An arginine stands out on this target, a cyclic nucleotide-binding domain-containing protein. It sits on a strand just past a short proline-serine-glycine loop, near a patch of hydrophobic side chains. Facing it is our binder, an antibody Fv.

Here is the target: MEPISLTTALASFSERWSPRIVTAVNDYDVRVAKVEGEHVWHVHDHTDEFFLVLSGELRIGLRGPSGERTVVLPRGSVFTVPRGTEHKPYAPVPTEILLFEPTGTLTVGDRHDPVPDHVDATTGHTLA

And here is the starting antibody: VH: QVQLQQSGAELMNPGASVKISCKSTGYNFRLTVIEWVKQRPGHGLEWMGEILLNVGSVNHNEKFKGKAIFTADASSNTAYMELSSLTSEDSAVYYCARTDFNVDTLKQYWGQGTLVTVSA VL: DVLMTQTPLSLPVSLGDQASISCRSSQTLGYSDGNAYLEWYLQKPGQSPKLLIYKASELYSGVPDRVSGSGSGTDFTLKISRVEAEDLGVYYCFQRVDFKFTFGGGTKLEIK

Predicted complex (target, then binder):
């Protein structure tokens, strides 16, 4: 097994909101993605979703009983969206992120708003 | 049972600063919001702002930006509000409230209030 | 800012009466998820505010079901079907749009 360079992995694709699986730990995928603009409001009913910002700035809209909040994640920040929490990631600038979540987790979750054309509804792509 | 305990009453001189604490007991959820509310004697309620205890993110009512600074110590489940450049208009009861954001059913808890009196 | 106007400012009642309190916002409170984040609070003398209703119509845990909330858009109403002594105090509506969160001016529910 050779180490995987995140820099090389991120350079190998250009699609936004279309995560690549770089490695696995137990039943979890480690994924990387390029993001800019808005994802879609969605929820994972049974899985938490971990974010690490590698470059740029990620913002995550969160919905709860008392309304919406926004969490701002600069480079080097981590945050876990708990299962059952409706959220929408978005990036005001080109941003690179790492995700850690169970293998087979759909990018748009179990329930979601209509998926816009720029969002890839996938369980993740392999690096090619 | 979650309880919010605020620091005690403060008698302050004009121009001074004061820091009020709000200690939460009980559960810590991954996303806990501490909101601050002002009530001047004989007046209604004013939302001042909030801090997301787990991450330190702050959202202000613009009216209080520069007047109030919100901080938190997540390890002790304590939020703080610091008021600067005190005037008679800052004489009020200040409440903190905890909202556990990431639950399906809203859970909200209030502190007992902290009276701040700014004298001449 | 979102202005919240409550009417009436004072509502004298007899115990057992129905009470109705109105809250009007200067702009629509509906969110993209279809919810109106409008809350109702009761504050008794010397006490902290207590949440009664959230999302315009959802009853907070422990609040008696004689209390109800309704409305959408800019017009919201709190009703108490049979006023009891424990219902007396000042009622506030509160809206949560874009961190411009504002309370109404309050309505004092008091005995005639």
């Amino acid at each position: 097994m050779e180490p995987i360079s995140l820099t090389t992995a991120l350079a190998s694709f250009s699609e936004r909101w279309s995560p690549r699986i770089v490695t696995a730990v137990n039943d979890y995928d480690v994924r990387v993605a390029k993001v800019e603009g808005e994802h879609v409001w969605h929820v994972h009913d049974h899985t938490d979703e971990f974010f690490l910002v590698l470059s740029g700035e990620l913002r995550i809209g969160l919905r709860g009983p008392s309304g919406e909040r926004t969490v701002v994640l600069p480079r080097g920040s981590v945050f876990t969206v708990p299962r059952g929490t409706e959220h929408k990631p978005y990036a005001p600038v080109p941003t690179e992120i790492l995700l850690f979540e169970p293998t087979g987790t759909l990018t748009v979750g179990d329930r979601h708003d209509p998926v816009p054309d720029h969002v890839d509804a996938t369980t993740g792509h392999t690096l090619a | 049972q979650v309880q919010l305990q605020q620091s005690g009453a403060e008698l302050m001189n004009p121009g001074a600063s004061v820091k009020i604490s709000c200690k939460s007991t009980g559960y810590n959820f991954r996303l806990t919001v501490i909101e601050w509310v002002k009530q001047r004697p004989g007046h209604g309620l004013e939302w001042m702002g909030e801090i997301l205890l787990n991450v330190g993110s702050v959202n202000h009512n613009e009216k209080f930006k520069g007047k109030a600074i919100f901080t938190a110590d997540a390890s002790s489940n304590t939020a703080y509000m610091e008021l600067s450049s005190l005037t008679s208009e800052d004489s009020a009861v200040y409440y903190c409230a905890r909202t556990d954001f990431n639950v399906d059913t809203l859970k909200q808890y209030w502190g007992q209030g902290t009276l701040v009196t700014v004298s001449a | 800012d979102v202005l919240m106007t409550q009417t009436p400012l004072s509502l004298p009642v007899s115990l057992g009466d129905q009470a109705s309190i109105s809250c009007r916002s200067s702009q629509t409170l509906g969110y993209s998820d279809g919810n109106a984040y409008l809350e109702w609070y009761l504050q008794k003398p010397g006490q902290s505010p207590k949440l009664l209703i959230y999302k315009a119509s959802e009853l907070y845990s422990g609040v008696p079901d004689r209390v109800s909330g309704s409305g959408s858009g800019t017009d919201f109403t709190l009703k108490i079907s049979r006023v009891e002594a424990e219902d007396l105090g000042v009622y506030y509506c509160f809206q949560r749009v874009d961190f411009k969160f504002t309370f109404g001016g309050g309505t004092k529910l008091e005995i005639k």

Every structure and effect we discuss comes from comparing computed predictions, with nothing measured. Numbering runs sequentially along each chain.

That arginine, target R69, begins in a salt bridge with heavy-chain E50. We compare each candidate with the parent sequence, the best design so far.

## Candidate 1

We begin with heavy-chain L31T, E35D and S57G, where the original residues graze target L62, R69 and V72, respectively. Light-chain D33T replaces an aspartate lying against target R63, near E68.

This candidate is predicted to perform far worse than the parent sequence. It finds no reliable pose, so contacts cannot tell us why.

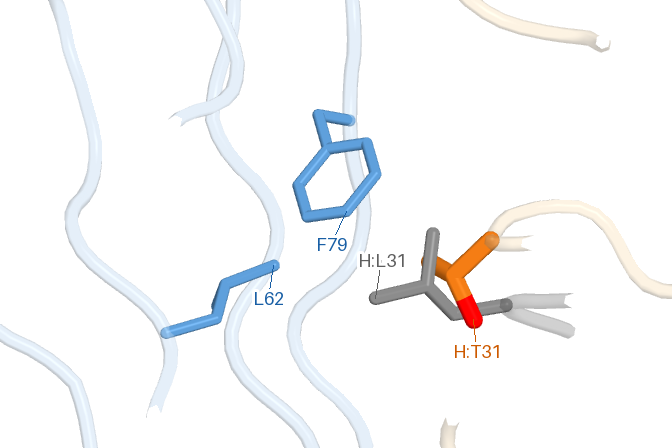
Heavy-chain L31T, with the old side chain gray, the new one orange, and target L62 and F79 blue. Dashes in these pictures mark polar contacts in a single prediction; the text goes by what most predictions agree on, which may be fewer bonds.

## Candidate 2

Heavy-chain L52V and S57N change residues skimming target T70 to V72. Light-chain Y37L and F99L replace rings resting on target P65 to G67 and on R69.

The modelled interaction is preserved, and the parent sequence stays. Both leucines touch less, but heavy-chain N57 meets target V71 and light-chain Y31 hydrogen-bonds to the target loop, perhaps compensating.

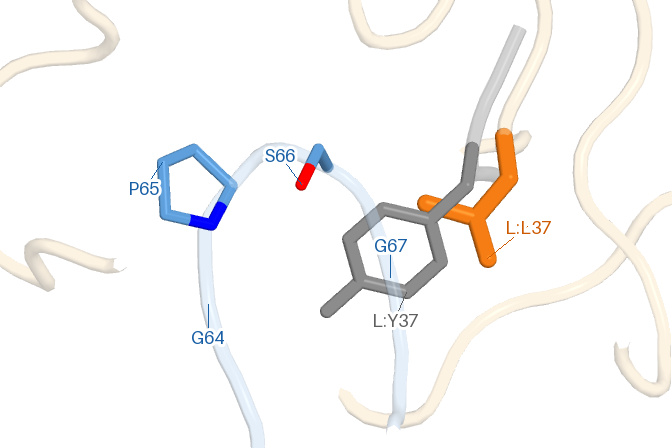
Light-chain Y37L beside target G64 to G67.

## Candidate 3

Heavy-chain R30H and E50W alter the salt-bridge partners of target D48 and R69. Heavy-chain F101Y changes a ring against target L62 to G64 and R69, and light-chain D33W a neighbor of target R63.

Predicted binding goes down sharply, with no dependable pose. Losing the charge opposite target R69 may contribute, though nothing isolates it.

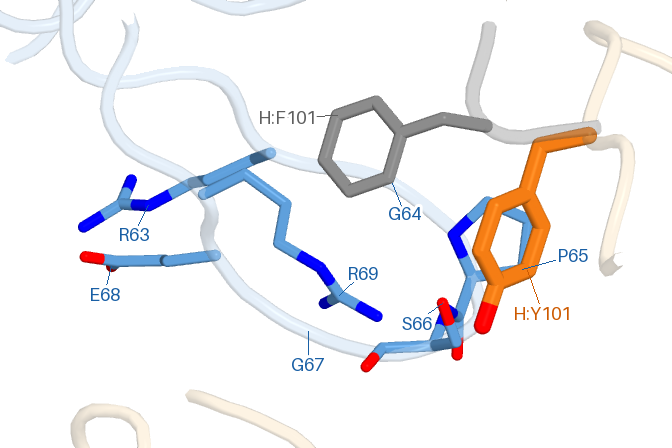
Heavy-chain F101Y, laid onto the parent's pose, with target R63 to R69.

## Candidate 4

Next, heavy-chain T105N changes a residue brushing target P65, while light-chain Y37W enlarges the ring covering target P65 to G67.

We get a worse predicted performance. The asparagine holds no steady contact, and the tryptophan keeps only target G67, suggesting that the bigger ring fits poorly in this setting.

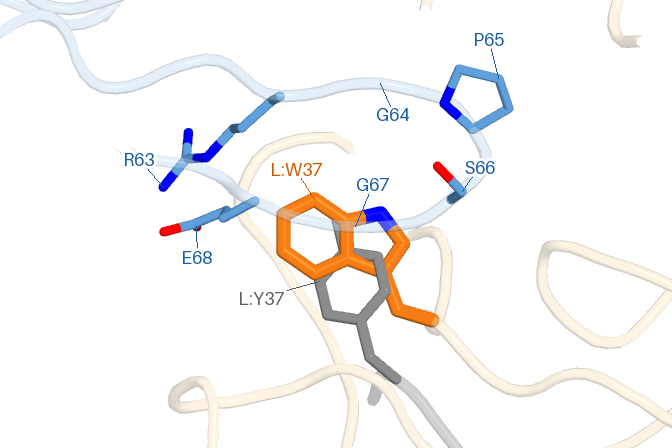
Light-chain Y37W beside target R63 to E68.

## Candidate 5

Heavy-chain V55I adds one carbon against target V71 and F79. Light-chain E39T replaces a glutamate just reaching target S66.

The computed interaction is weakened, and the pose becomes uncertain. We have no contacts to say which substitution matters.

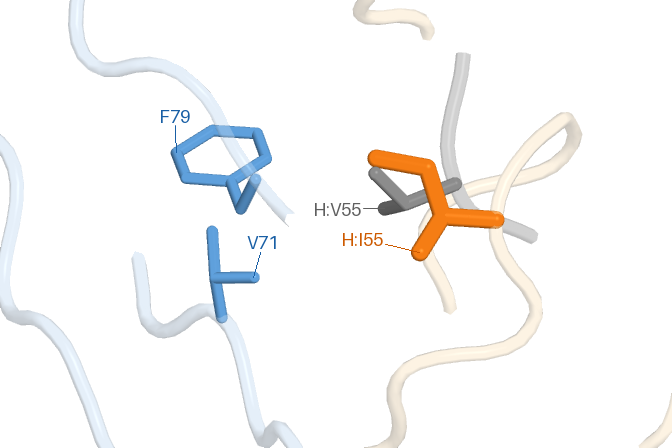
Heavy-chain V55I with target V71 and F79.

## Candidate 6

Light-chain D33N neutralizes the aspartate touching target R63 near E68. Light-chain F99Y adds a hydroxyl to the ring on target R69.

For this pair, predicted binding goes up, and both substitutions enter the parent sequence. Each keeps its packing, the tyrosine hydrogen-bonds to the backbone of target T70, and light-chain F101 now meets target R69. The new bond may help, as may reduced repulsion from target E68.

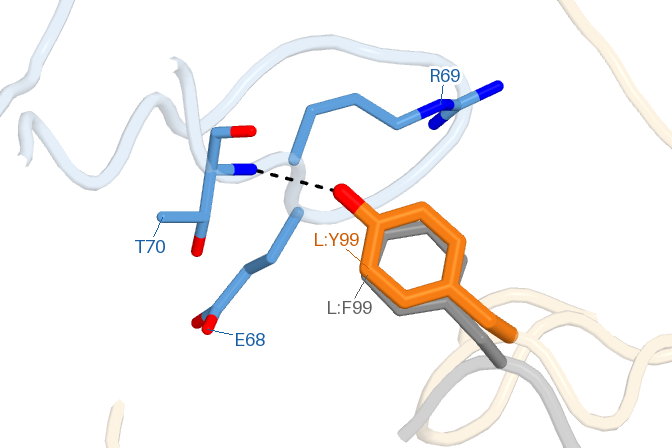
Light-chain F99Y with target E68, R69 and T70.

## Candidate 7

Heavy-chain T99Y enlarges a residue grazing target S66. Heavy-chain L106M and light-chain Y54I change two contacts with target P65, and light-chain F101Y one with target R69.

This candidate performs far worse in prediction, without a trustworthy pose. Disturbed packing around the proline is one possibility, which we cannot confirm.

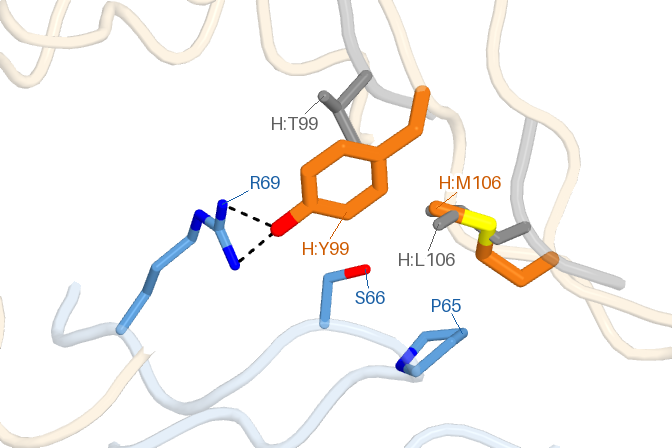
Heavy-chain L106M and T99Y with target P65, S66 and R69.

## Candidate 8

Now consider V103K and T105P, in the third heavy-chain binding loop. The valine hardly reaches target P65, and the threonine has no stable contact.

The modelled interaction is strengthened, and we carry both forward. Neither gains a contact itself, but heavy-chain N102 now hydrogen-bonds to target T85, and heavy-chain L106 meets target S66. Proline restricts a backbone, so the pair may act through loop shape.

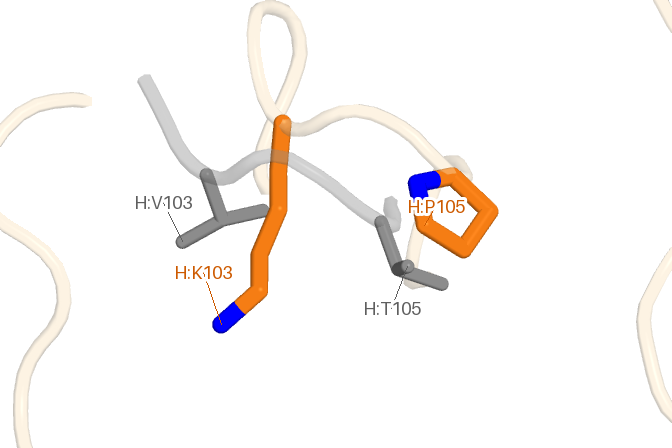
Heavy-chain V103K and T105P, with no target residue close enough to draw.

## Candidate 9

Heavy-chain R30H replaces the arginine contacting target D48 and P82. Heavy-chain L52Y and V55L change residues grazing target V71 and resting on F79. Light-chain Y37H replaces the tyrosine spanning target G64 to G67.

Expected binding drops steeply. New hydrogen bonds reach the target backbone at T80, T70 and G67, while the salt bridge to D48 and the bond to G64 disappear. That exchange does not readily explain so large a loss.

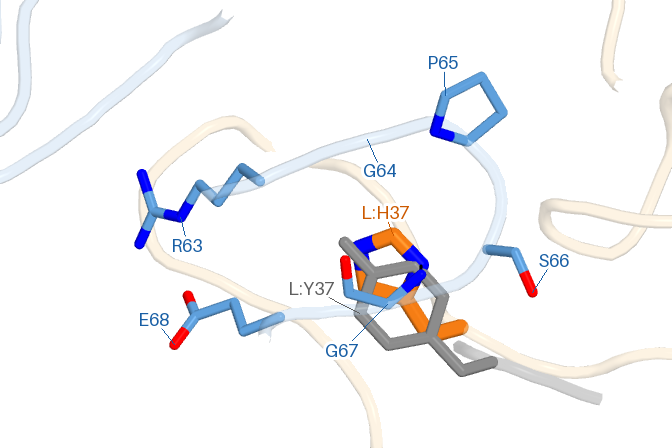
Light-chain Y37H beside target R63 to E68.

## Candidate 10

Heavy-chain F101I removes a ring on target L62 and R69, and heavy-chain N102I an amide bonded to target T85. Light-chain R96G removes a side chain on target S66, while light-chain N35I changes one without steady contact.

The prediction puts this candidate below the parent sequence. Heavy-chain I101 retains only target R69, and the bond to target T85 and salt bridge to D48 vanish. Isoleucine offers neither a flat face nor a polar tip, which may explain part of the loss.

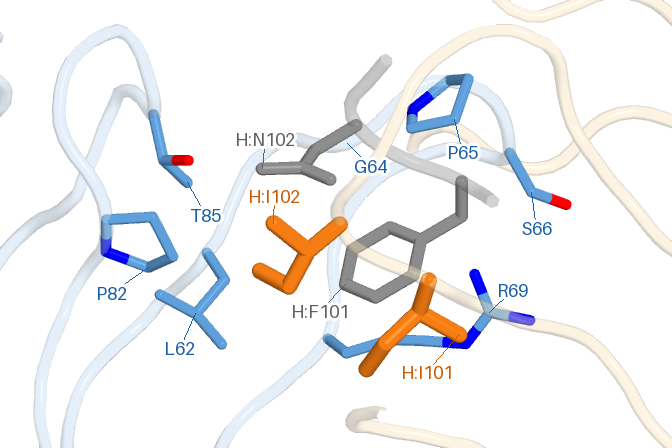
Heavy-chain F101I and N102I with target L62, R69, P82 and T85.

## Candidate 11

Heavy-chain R30Q neutralizes the residue contacting target D48 and P82. Light-chain Y37D puts an acid where tyrosine covers target G64 to G67.

The computed interaction weakens. Both replacements only skim the target, so lost packing, the missing salt bridge or an acid near target E68 could be responsible.

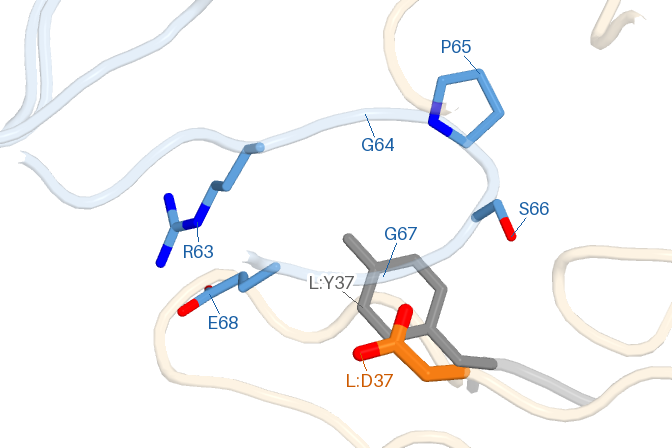
Light-chain Y37D beside target R63 to E68.

## Candidate 12

Heavy-chain L31F and L52Y replace leucines, one against target L62 and P82, the other brushing V71. Heavy-chain N102P removes the partner of target T85, and light-chain E39D shortens a residue grazing target S66.

Predicted binding falls a long way, leaving no reliable pose. Proline cannot keep the asparagine's hydrogen bond, but the cause remains open.

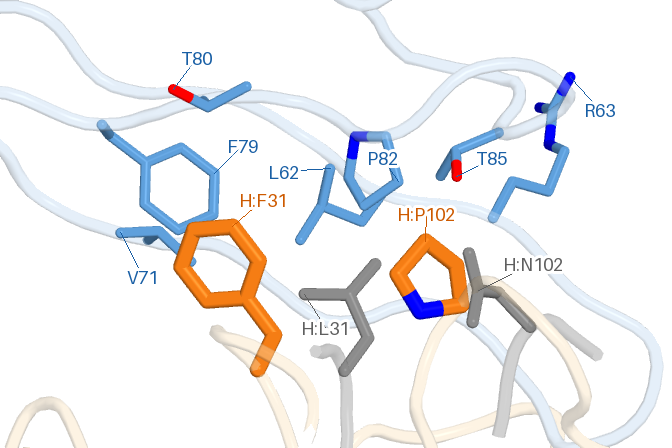
Heavy-chain L31F and N102P, laid onto the parent's pose, with target L62, F79, P82 and T85.

## Candidate 13

Heavy-chain L31Y and L52F revisit those leucines by target L62, P82 and V71. Heavy-chain D104S and light-chain Y31A trim side chains resting on target P65 and E68.

This candidate is predicted to outperform the parent sequence, and all four substitutions carry forward. Heavy-chain Y31 lies against target F79 and P82 and hydrogen-bonds to the T80 backbone. Heavy-chain F52 spans target L62, R69 and V71. Fuller hydrophobic coverage plausibly outweighs the trimmed contacts and the loss of heavy-chain R30's salt bridge.

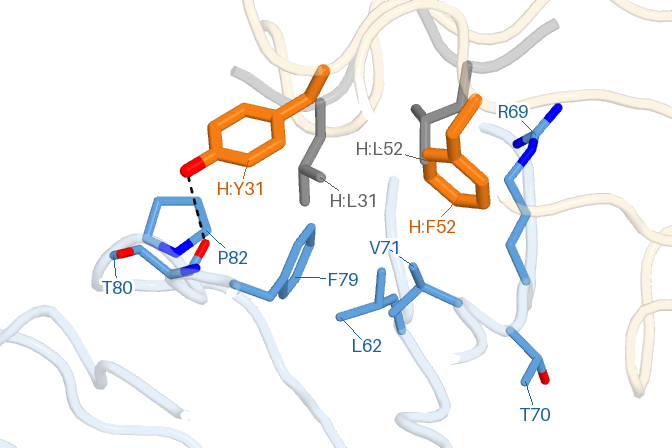
Heavy-chain L31Y and L52F with target L62, R69, V71, F79, T80 and P82.

## Candidate 14

Heavy-chain S57V replaces a serine touching target V71 and bonded to the V72 backbone. Light-chain F101H changes the ring on target E68 and R69.

The modelled interaction is weakened. Valine keeps the packing but loses the bond, histidine trades packing for a bond to target E68's backbone, and heavy-chain Y31 lets go of target F79 and T80. Any of these may contribute.

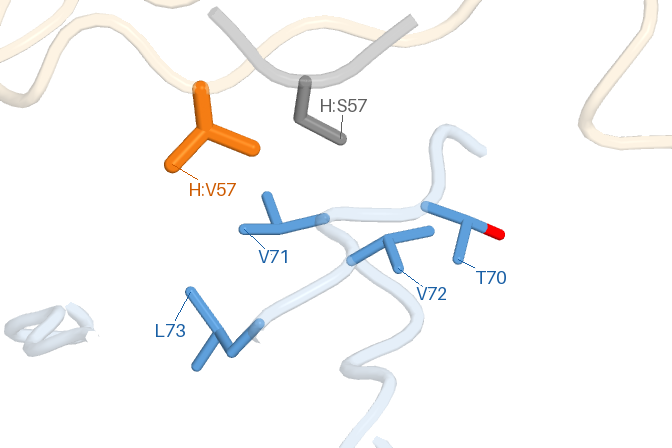
Heavy-chain S57V along target T70 to L73.

## Candidate 15

Heavy-chain Y31P removes the tyrosine at target F79, T80 and P82. Heavy-chain K103L and light-chain Y54H change residues grazing and resting on target P65. Light-chain Y99F strips the hydroxyl from a residue along target E68 to T70.

Expected binding goes down sharply. With no credible pose, we can only suspect that losing these tyrosines matters.

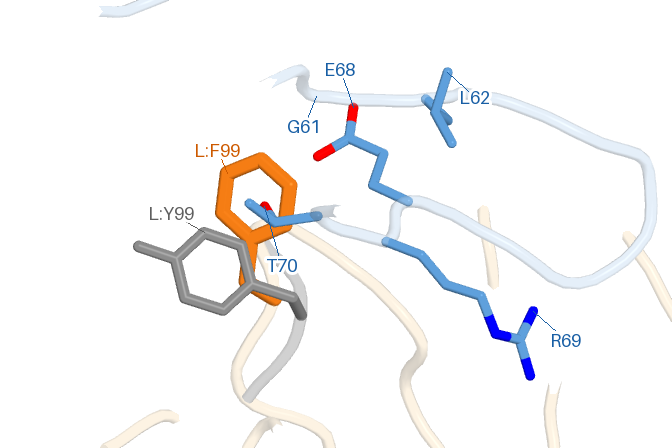
Light-chain Y99F, laid onto the parent's pose, with target E68, R69 and T70.

## Candidate 16

Heavy-chain Y31L restores leucine by target F79, T80 and P82. Heavy-chain V33Y and K103F enlarge residues touching target R69 and brushing P65, and light-chain Y37W enlarges one on target G67 and E68.

Predicted performance is far worse than the parent sequence's. The leucine loses the bond to target T80, and although heavy-chain Y33 still meets target R69, heavy-chain F52 leaves target L62 and R69. The added ring may be crowding its neighbor.

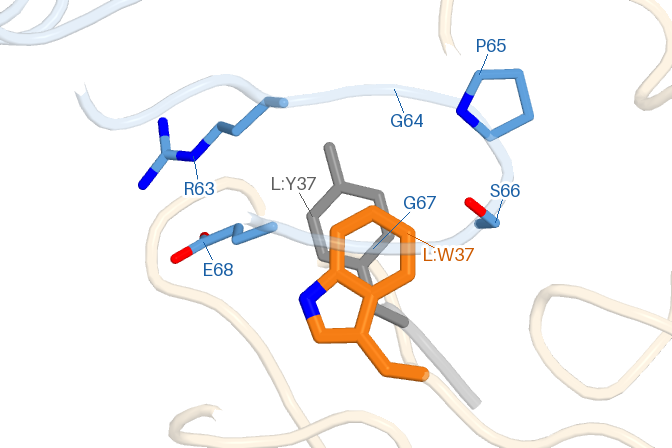
Light-chain Y37W beside target R63 to E68.

## What this target wants

Our best design is candidate 13, predicted to bind far better than the start, with a confidently modelled interface. It carries heavy-chain L31Y, L52F, V103K, D104S and T105P, plus light-chain Y31A, D33N and F99Y.

Here is its sequence: VH: QVQLQQSGAELMNPGASVKISCKSTGYNFRYTVIEWVKQRPGHGLEWMGEIFLNVGSVNHNEKFKGKAIFTADASSNTAYMELSSLTSEDSAVYYCARTDFNKSPLKQYWGQGTLVTVSA VL: DVLMTQTPLSLPVSLGDQASISCRSSQTLGASNGNAYLEWYLQKPGQSPKLLIYKASELYSGVPDRVSGSGSGTDFTLKISRVEAEDLGVYYCFQRVDYKFTFGGGTKLEIK

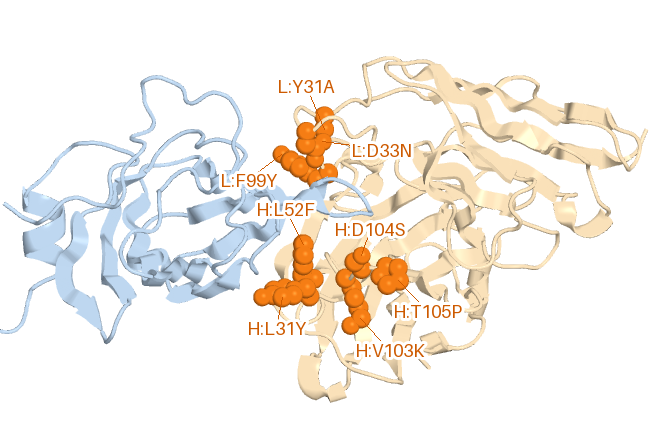
The final complex, with the target pale blue, the binder pale orange and side chains that differ from the start as orange spheres.

Our substitutions come in groups, so lessons about single positions are inferences. The predictions favor surrounding target R69 with acids, heavy-chain E35 and E50, and with rings, heavy-chain F52 and light-chain Y99 and F101. They favor aromatic heavy-chain Y31, F52 and F101 across the hydrophobic patch of target L62, V71, F79 and P82.

They also favor small hydrogen-bonding side chains: heavy-chain S57 and N59 along the target's backbone, heavy-chain N102 at target T85, and neutral light-chain N33 near the target's acids. The salt bridge to target D48 appears dispensable.

Finally, the predictions caution against disturbing heavy-chain F101 and N102, adding bulk at heavy-chain V33, or replacing light-chain Y37 with tryptophan, histidine or aspartate, although leucine seems tolerated there.